Researcher: The target is nitrate reductase from Rhodobacterales, possibly a single domain of it: MSASDTYRVADLLMRDRRRWQAMGLVEALDLPQGCIGAGFVRNLVWDHRHGGARDCRQEDIDVLFYDQDITDAEYDAEIEATLRESAPDLNWSVKNQARMHLRNQDAPYISVENAMRFWPETATAIAAVRSGNDCIIIAPFGLSDLDRLILRPTSAAPHKVAAFLARVRAKNWRTRWPKVQVVGDNNQA

The starting minibinder is: MSRPLTQRERVALRREAMRAFNERVKARRGYPDEDIRLDDAIDKLREFNRLLKEYNRAARAERAR

The two are predicted to dock like this:
């Protein structure tokens, strides 16, 4: 992952005022390993490559953190309530990654970055952290697939590839991002 | 007597602080620009978080004695 690619993604986030403000609210909560990821980063970058970003209010704001000491879903909902008090027009979703392995049928995760390695697509396994006036990108698989407009499953296992392709179809991502290439469904030479 | 606040307690206190901030904003007829309000909300949350961290640091130092 090149420093230039990281800077470009960070710059897009910092220049989008409402997304940068959302990251500021999450930073201010001081959650263990707190960040915003998944479609929050991917959609901004890919929309930019397709004519410009959608309004942040139209997007899910996927807040991630990792706290082994409090793993009930009610705790996540309490954090969501704080964010809704601060920015009621944004579509907040808060998930403590220390509890998500049960839903995903994985072994327990050891961090947010570790949990992201088990997410279904490499370009979705990206998160951003605001630290003062700096934007830090977390990308366990790097930014190459994101930058090259590639939807790639994080696992080559056949059942995982099949589930990935079903997810791409259900999400209608080929229509939203016609320049994106999907691995395993269009493996043209 | 003072003990460090748990993460859950800090979340609840931050939520209450933000509710109070927004109620005061509404009482003053709010802000003309949501971007300005949201920047101020971020600053208030940062300030409150600093106070909670200072409280926990002091409480931990007291218990370590």
């Amino acid at each position: 992952m090149s420093a230039s690619d990281t800077y470009r993604v960070a710059d897009l986030l910092m220049r989008d005022r409402r997304r940068w403000q959302a990251m500021g609210l999450v930073e201010a909560l001081d959650l263990p390993q707190g960040c915003i990821g998944a479609g929050f980063v991917r959609n901004l970058v890919w929309d930019h490559r397709h004519g410009g970003a959608r309004d942040c209010r139209q997007e899910d704001i996927d807040v991630l953190f990792y706290d082994q000491d409090i793993t009930d879903a009610e705790y996540d909902a309490e954090i969501e309530a704080t964010l809704r008090e601060s920015a009621p027009d944004l579509n907040w979703s808060v998930k403590n990654q220390a509890r998500m392995h049960l839903r995903n049928q994985d072994a327990p995760y050891i961090s947010v970055e570790n949990a992201m390695r088990f997410w279904p697509e490499t370009a979705t396994a990206i998160a951003a952290v605001r630290s003062g006036n700096d934007c830090i990108i977390i990308a366990p698989f790097g930014l190459s697939d994101l930058d090259r407009l590639i939807l790639r499953p994080t696992s080559a296992a056949p059942h995982k590839v099949a589930a990935f392709l079903a997810r791409v179809r259900a999400k209608n991502w080929r229509t939203r991002w016609p320049k994106v290439q999907v691995v395993g469904d269009n493996n043209q030479a | 007597m003072s003990r460090p606040l748990t993460q859950r307690e800090r979340v609840a206190l931050r939520r209450e602080a933000m509710r109070a901030f927004n109620e005061r904003v509404k009482a003053r007829r709010g802000y003309p620009d949501e971007d300005i309000r949201l920047d101020d909300a971020i600053d208030k949350l940062r300030e409150f978080n600093r106070l909670l961290k200072e409280y926990n640091r002091a409480a931990r130092a007291e218990r370590a004695r």

Modeller: Every structure and binding outcome here is a computed prediction, not an experimental measurement.

Researcher: Does E34A+R46L in the binder weaken or strengthen binding?

Modeller: It greatly weakens predicted binding. Both positions are on helix 2. A34 no longer puts a negative charge near target D89, but L46, though it rests against target E27 and A28, loses the salt bridge to E27. Binder Q7 and V11 also lose contacts. The missing bridge may matter, but this pair cannot isolate it.

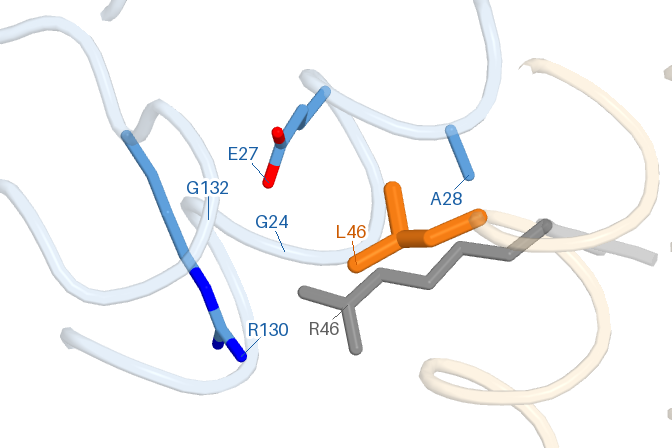
R46L near target E27, A28 and R130, with the old side chain gray, the new one orange and target residues blue. Here and below, any dashes link polar atoms that lie close in one sampled model; the text goes by what most predictions agree on, which may be fewer bonds.

Researcher: How would you describe the impact of R15E?

Modeller: Strongly negative, by prediction. On helix 1, R15 lies against target A81 and T82. Glutamate gives up those contacts and sits near target E78, so charge repulsion is a plausible cause.

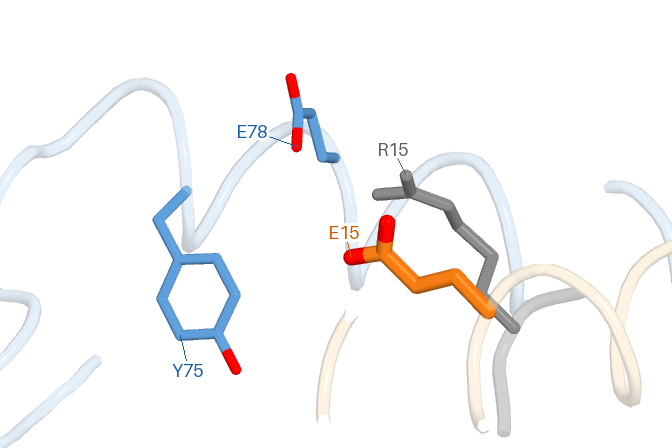
R15E near target Y75 and E78, with the old binder laid onto the new pose.

Researcher: Is V11M+D39L bad news for binding?

Modeller: Yes, predicted binding suffers badly. Binder V11 normally nestles against target Y75, E78 and I79, while D39, on helix 2, forms a salt bridge with target R17 and a hydrogen bond with Q21. Leucine can make neither bond, but the candidate cannot be placed reliably, so its contacts are unknown.

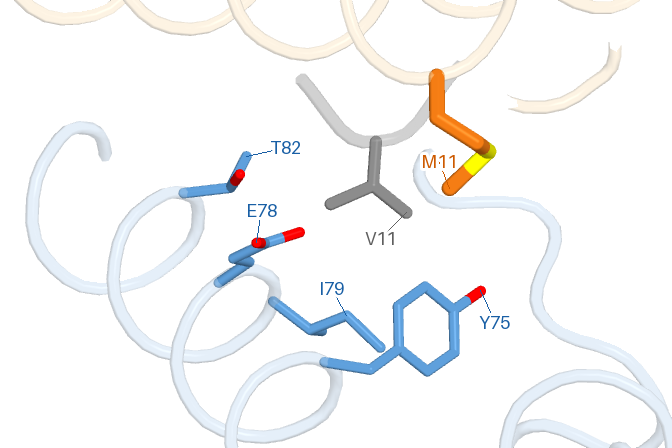
V11M near target Y75, E78 and I79, with the variant laid onto the earlier design's pose.

Researcher: Does Q7L+V11Y strengthen or weaken binding?

Modeller: It weakens modelled binding sharply. On helix 1, position 7 leaves target Y75 and only grazes P32 and D67, while Y11 meets target L31 and Y75. Binder R37 and L38 lose contacts on the other helix, so the bulky ring may be shifting the binder, though Q7L could contribute.

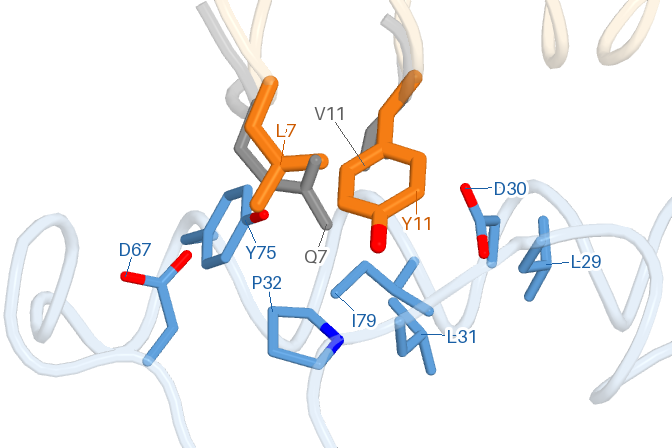
Q7L+V11Y near target L31, P32, D67 and Y75.

Researcher: What is the impact of R14S+A41L?

Modeller: Positive in the prediction, and this candidate becomes the running best. Serine gives up R14's hydrogen bond to the backbone of target L29 and hardly reaches that residue. On helix 2, however, A41 had no stable contact, and leucine reaches target L25 and S86. I infer that the added nonpolar contact outweighs the loss, though neither substitution appears alone.

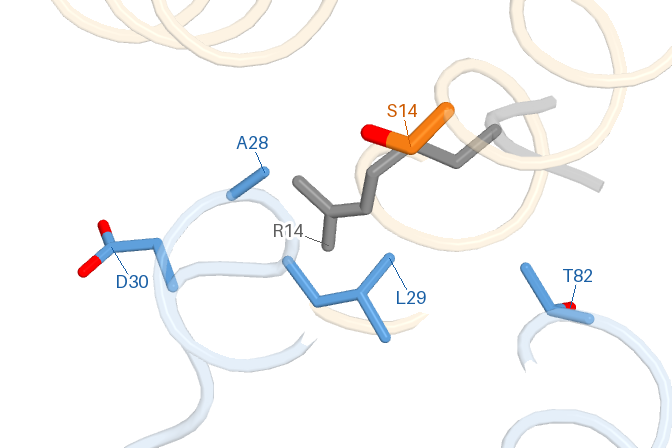
R14S near target A28, L29 and D30.

Researcher: Is R46K bad news for that design?

Modeller: No, the predicted effect is neutral, and R46 stays. Lysine keeps the salt bridge to target E27, along with the like charge near target R130. Either positive side chain seems to serve.

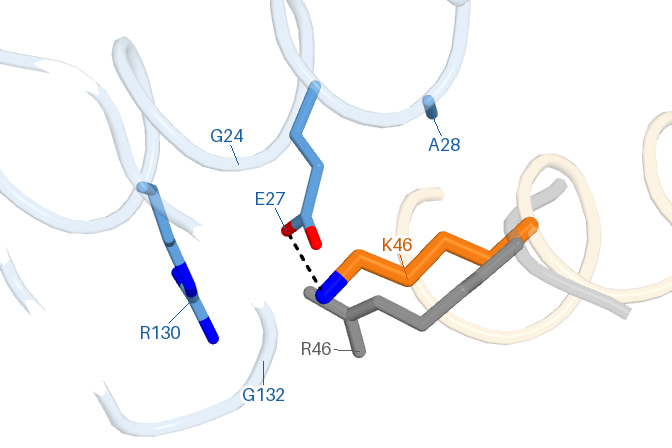
R46K near target E27, A28 and R130.

Researcher: Does V11I+K53N weaken or strengthen binding?

Modeller: It strengthens predicted binding, and both substitutions carry forward. In the running best, V11 only brushes the target. Isoleucine, one carbon larger, settles against target L29, Y75 and I79. On helix 2, N53 loses lysine's salt bridge to target D30, while binder N49 gains contact there. Better filling of the hydrophobic patch is a likely explanation, but the gain belongs to the pair.

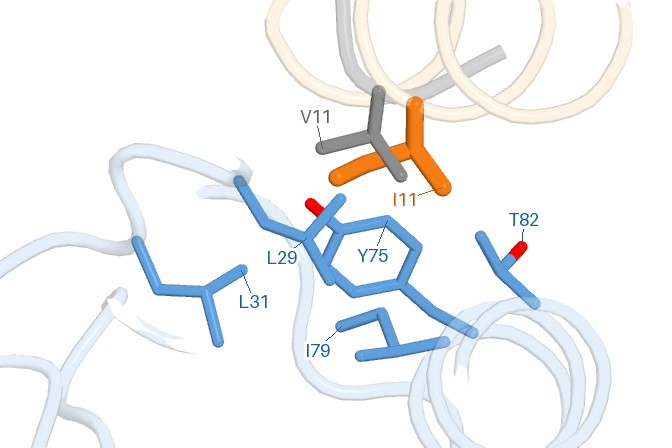
V11I near target L29, Y75 and I79.

Researcher: How would you describe the impact of I11M+E34M?

Modeller: Very negative, as computed. M11 touches the same target residues as isoleucine, and M34 trades a like charge near target D89 for contact with target R18. Other contacts are even gained, so the contacts don't explain the drop.

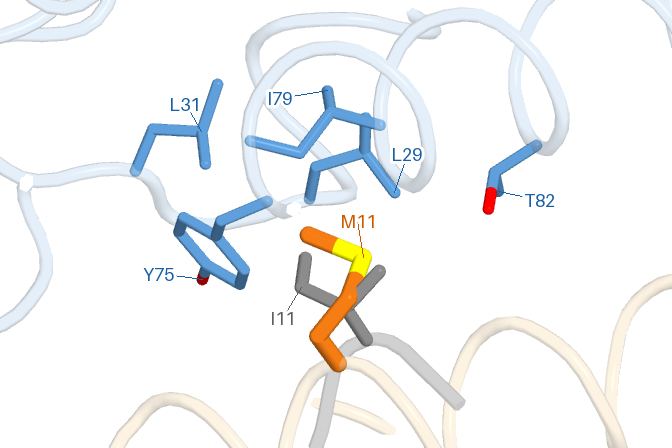
I11M near target L29, Y75 and I79.

Researcher: Is Q7L+I11V bad news?

Modeller: Yes, binding is expected to suffer. Q7's hydrogen bond to the backbone of target D30 gives way to leucine contacts with target P32 and Y75. Valine only skims the patch that isoleucine occupied, and binder R8 loses its salt bridge to target D72. Both looser packing and lost polar bonds may contribute.

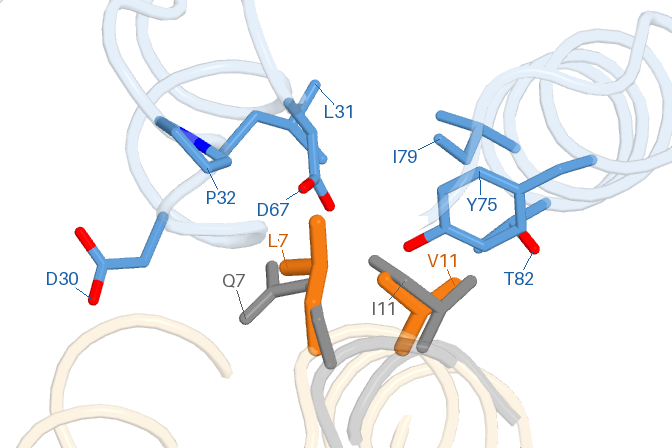
Q7L+I11V near target D30, P32, Y75 and I79.

Researcher: On the present running best, does R46K weaken or strengthen binding?

Modeller: Neither; predicted binding is steady, and arginine stays. Lysine again preserves the bridge to target E27 and touches A28. This time it avoids the like charge of target R130, with no evident benefit.

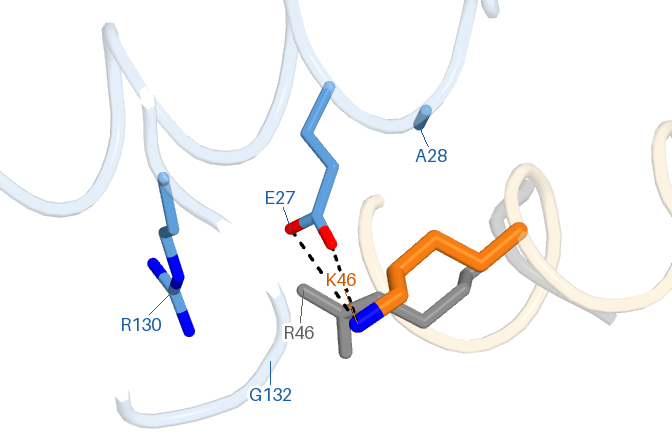
R46K beside target E27, A28, R130 and G132.

Researcher: And what impact does R15E have on this design?

Modeller: A large negative one, by prediction. Here R15 lies against target T82 and forms a salt bridge with E85. With glutamate, no reliable binding arrangement emerges. Both R15E results suggest that an acid is poorly tolerated beside target E78 and E85.

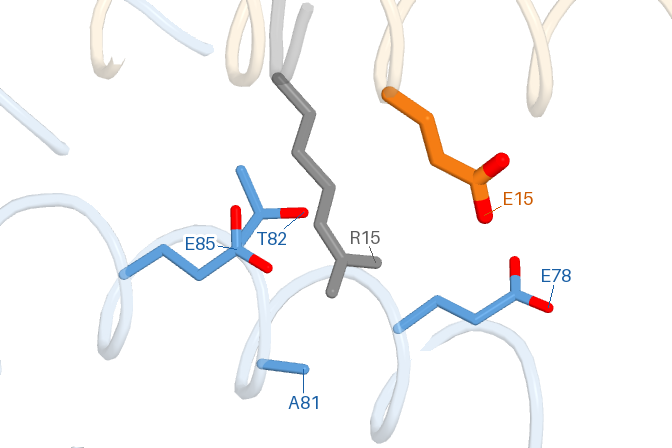
R15E near target E78, T82 and E85.

Researcher: Is R19L bad news for binding?

Modeller: No, it is neutral in the prediction, and is not kept. This helix 1 arginine also bridges to target E85, which leucine scarcely reaches. The bridge seems dispensable, perhaps because binder R15 pairs with the same glutamate.

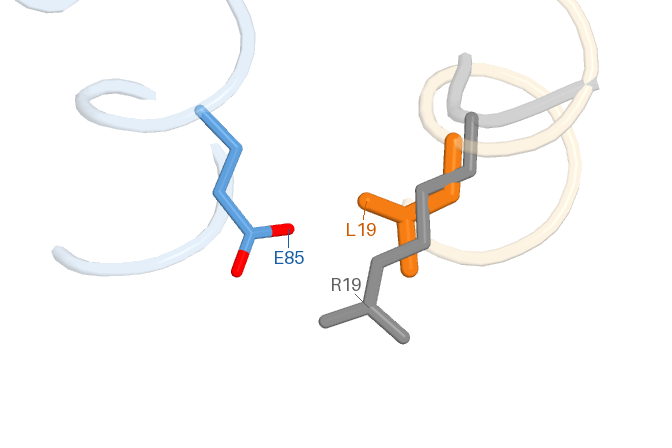
R19L near target E85.

Researcher: Does M18I weaken or strengthen binding?

Modeller: It strengthens modelled binding, giving a new running best. Both side chains lie against target E85 and S86 from helix 1. The new contacts are on helix 2, where L38 meets target A87 and L45 meets target A28. The stiffer, branched isoleucine may help seat the two helices.

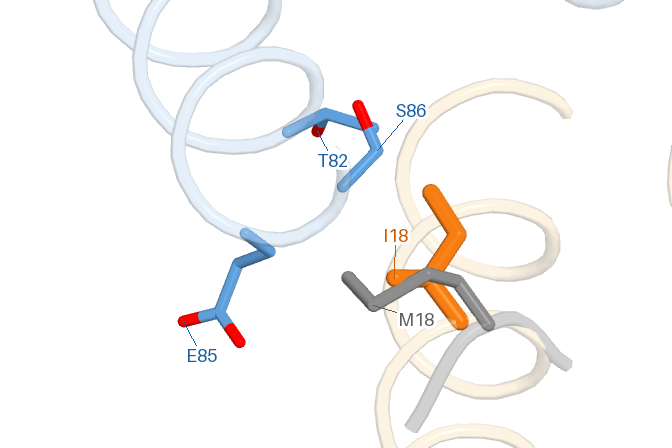
M18I near target T82, E85 and S86.

Researcher: How would you describe the impact of V25T+D40A?

Modeller: Negligible, by prediction, so the running best stands. Neither position 25 on helix 1 nor position 40 on helix 2 holds a stable target contact before or after, which probably explains it.

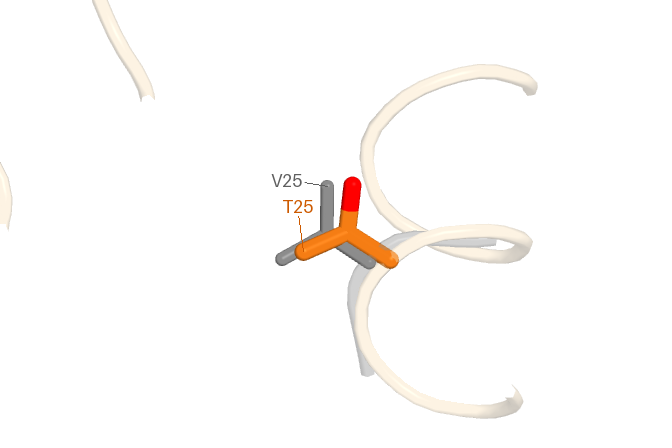
V25T, with no target residue close enough to be drawn.

Researcher: Is E47A bad news?

Modeller: No, computed binding is about the same, and E47 stays. Neither glutamate nor alanine at this helix 2 position engages the target consistently.

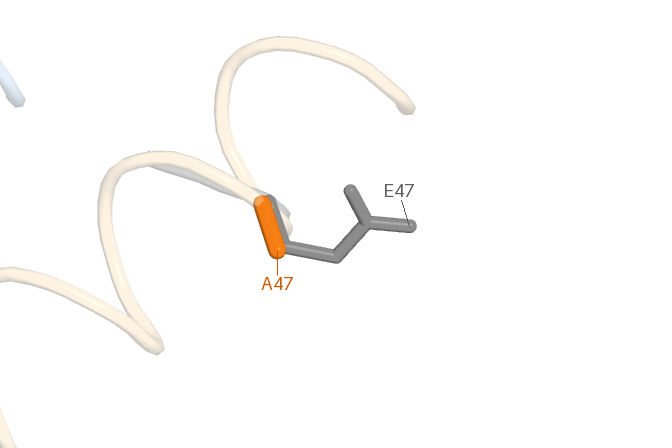
E47A, with no target residue near enough to be drawn.

Researcher: Which design is best overall?

Modeller: The one carrying V11I+R14S+M18I+A41L+K53N. Its predicted binding is far better than the starting design's, and its interface is modelled with confidence: MSRPLTQRERIALSREAIRAFNERVKARRGYPDEDIRLDDLIDKLREFNRLLNEYNRAARAERAR

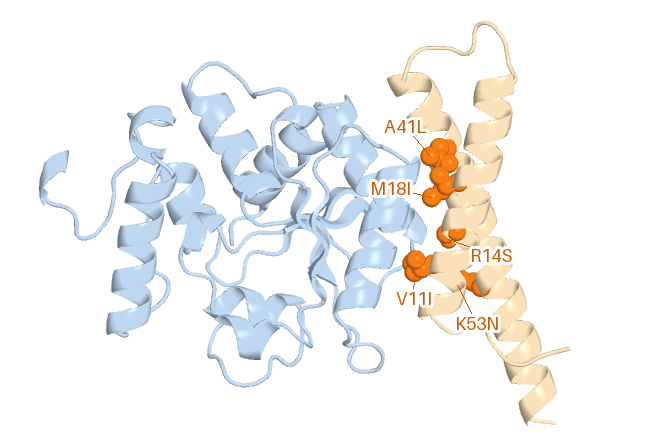
The whole final complex, with the target pale blue, the binder pale orange and side chains that differ from the start as orange spheres.

Researcher: What does this target want from a binder?

Modeller: The predictions favor branched hydrophobic side chains surrounded by complementary charges. Binder I11 fits target L29, Y75 and I79, I18 lies against target E85 and S86, and L41 reaches target L25 and S86. Of these, only I18's benefit is isolated. Binder L38, I42 and L45 extend that surface, though they are never varied.

Positive side chains suit the target's acidic spots: binder R8 by D72 and E78, R15 by E85, and arginine or lysine at 46 by E27. Binder D35 and D39 supply the opposite charge for target R18 and R17. Binder positions 19, 25, 40 and 47 tolerate the substitutions tried.

The clearest thing to avoid is glutamate at binder position 15. The predictions also disfavor candidates with methionine or tyrosine at 11, leucine at 7, 39 or 46, or alanine or methionine at 34, although each of those comes paired with another substitution.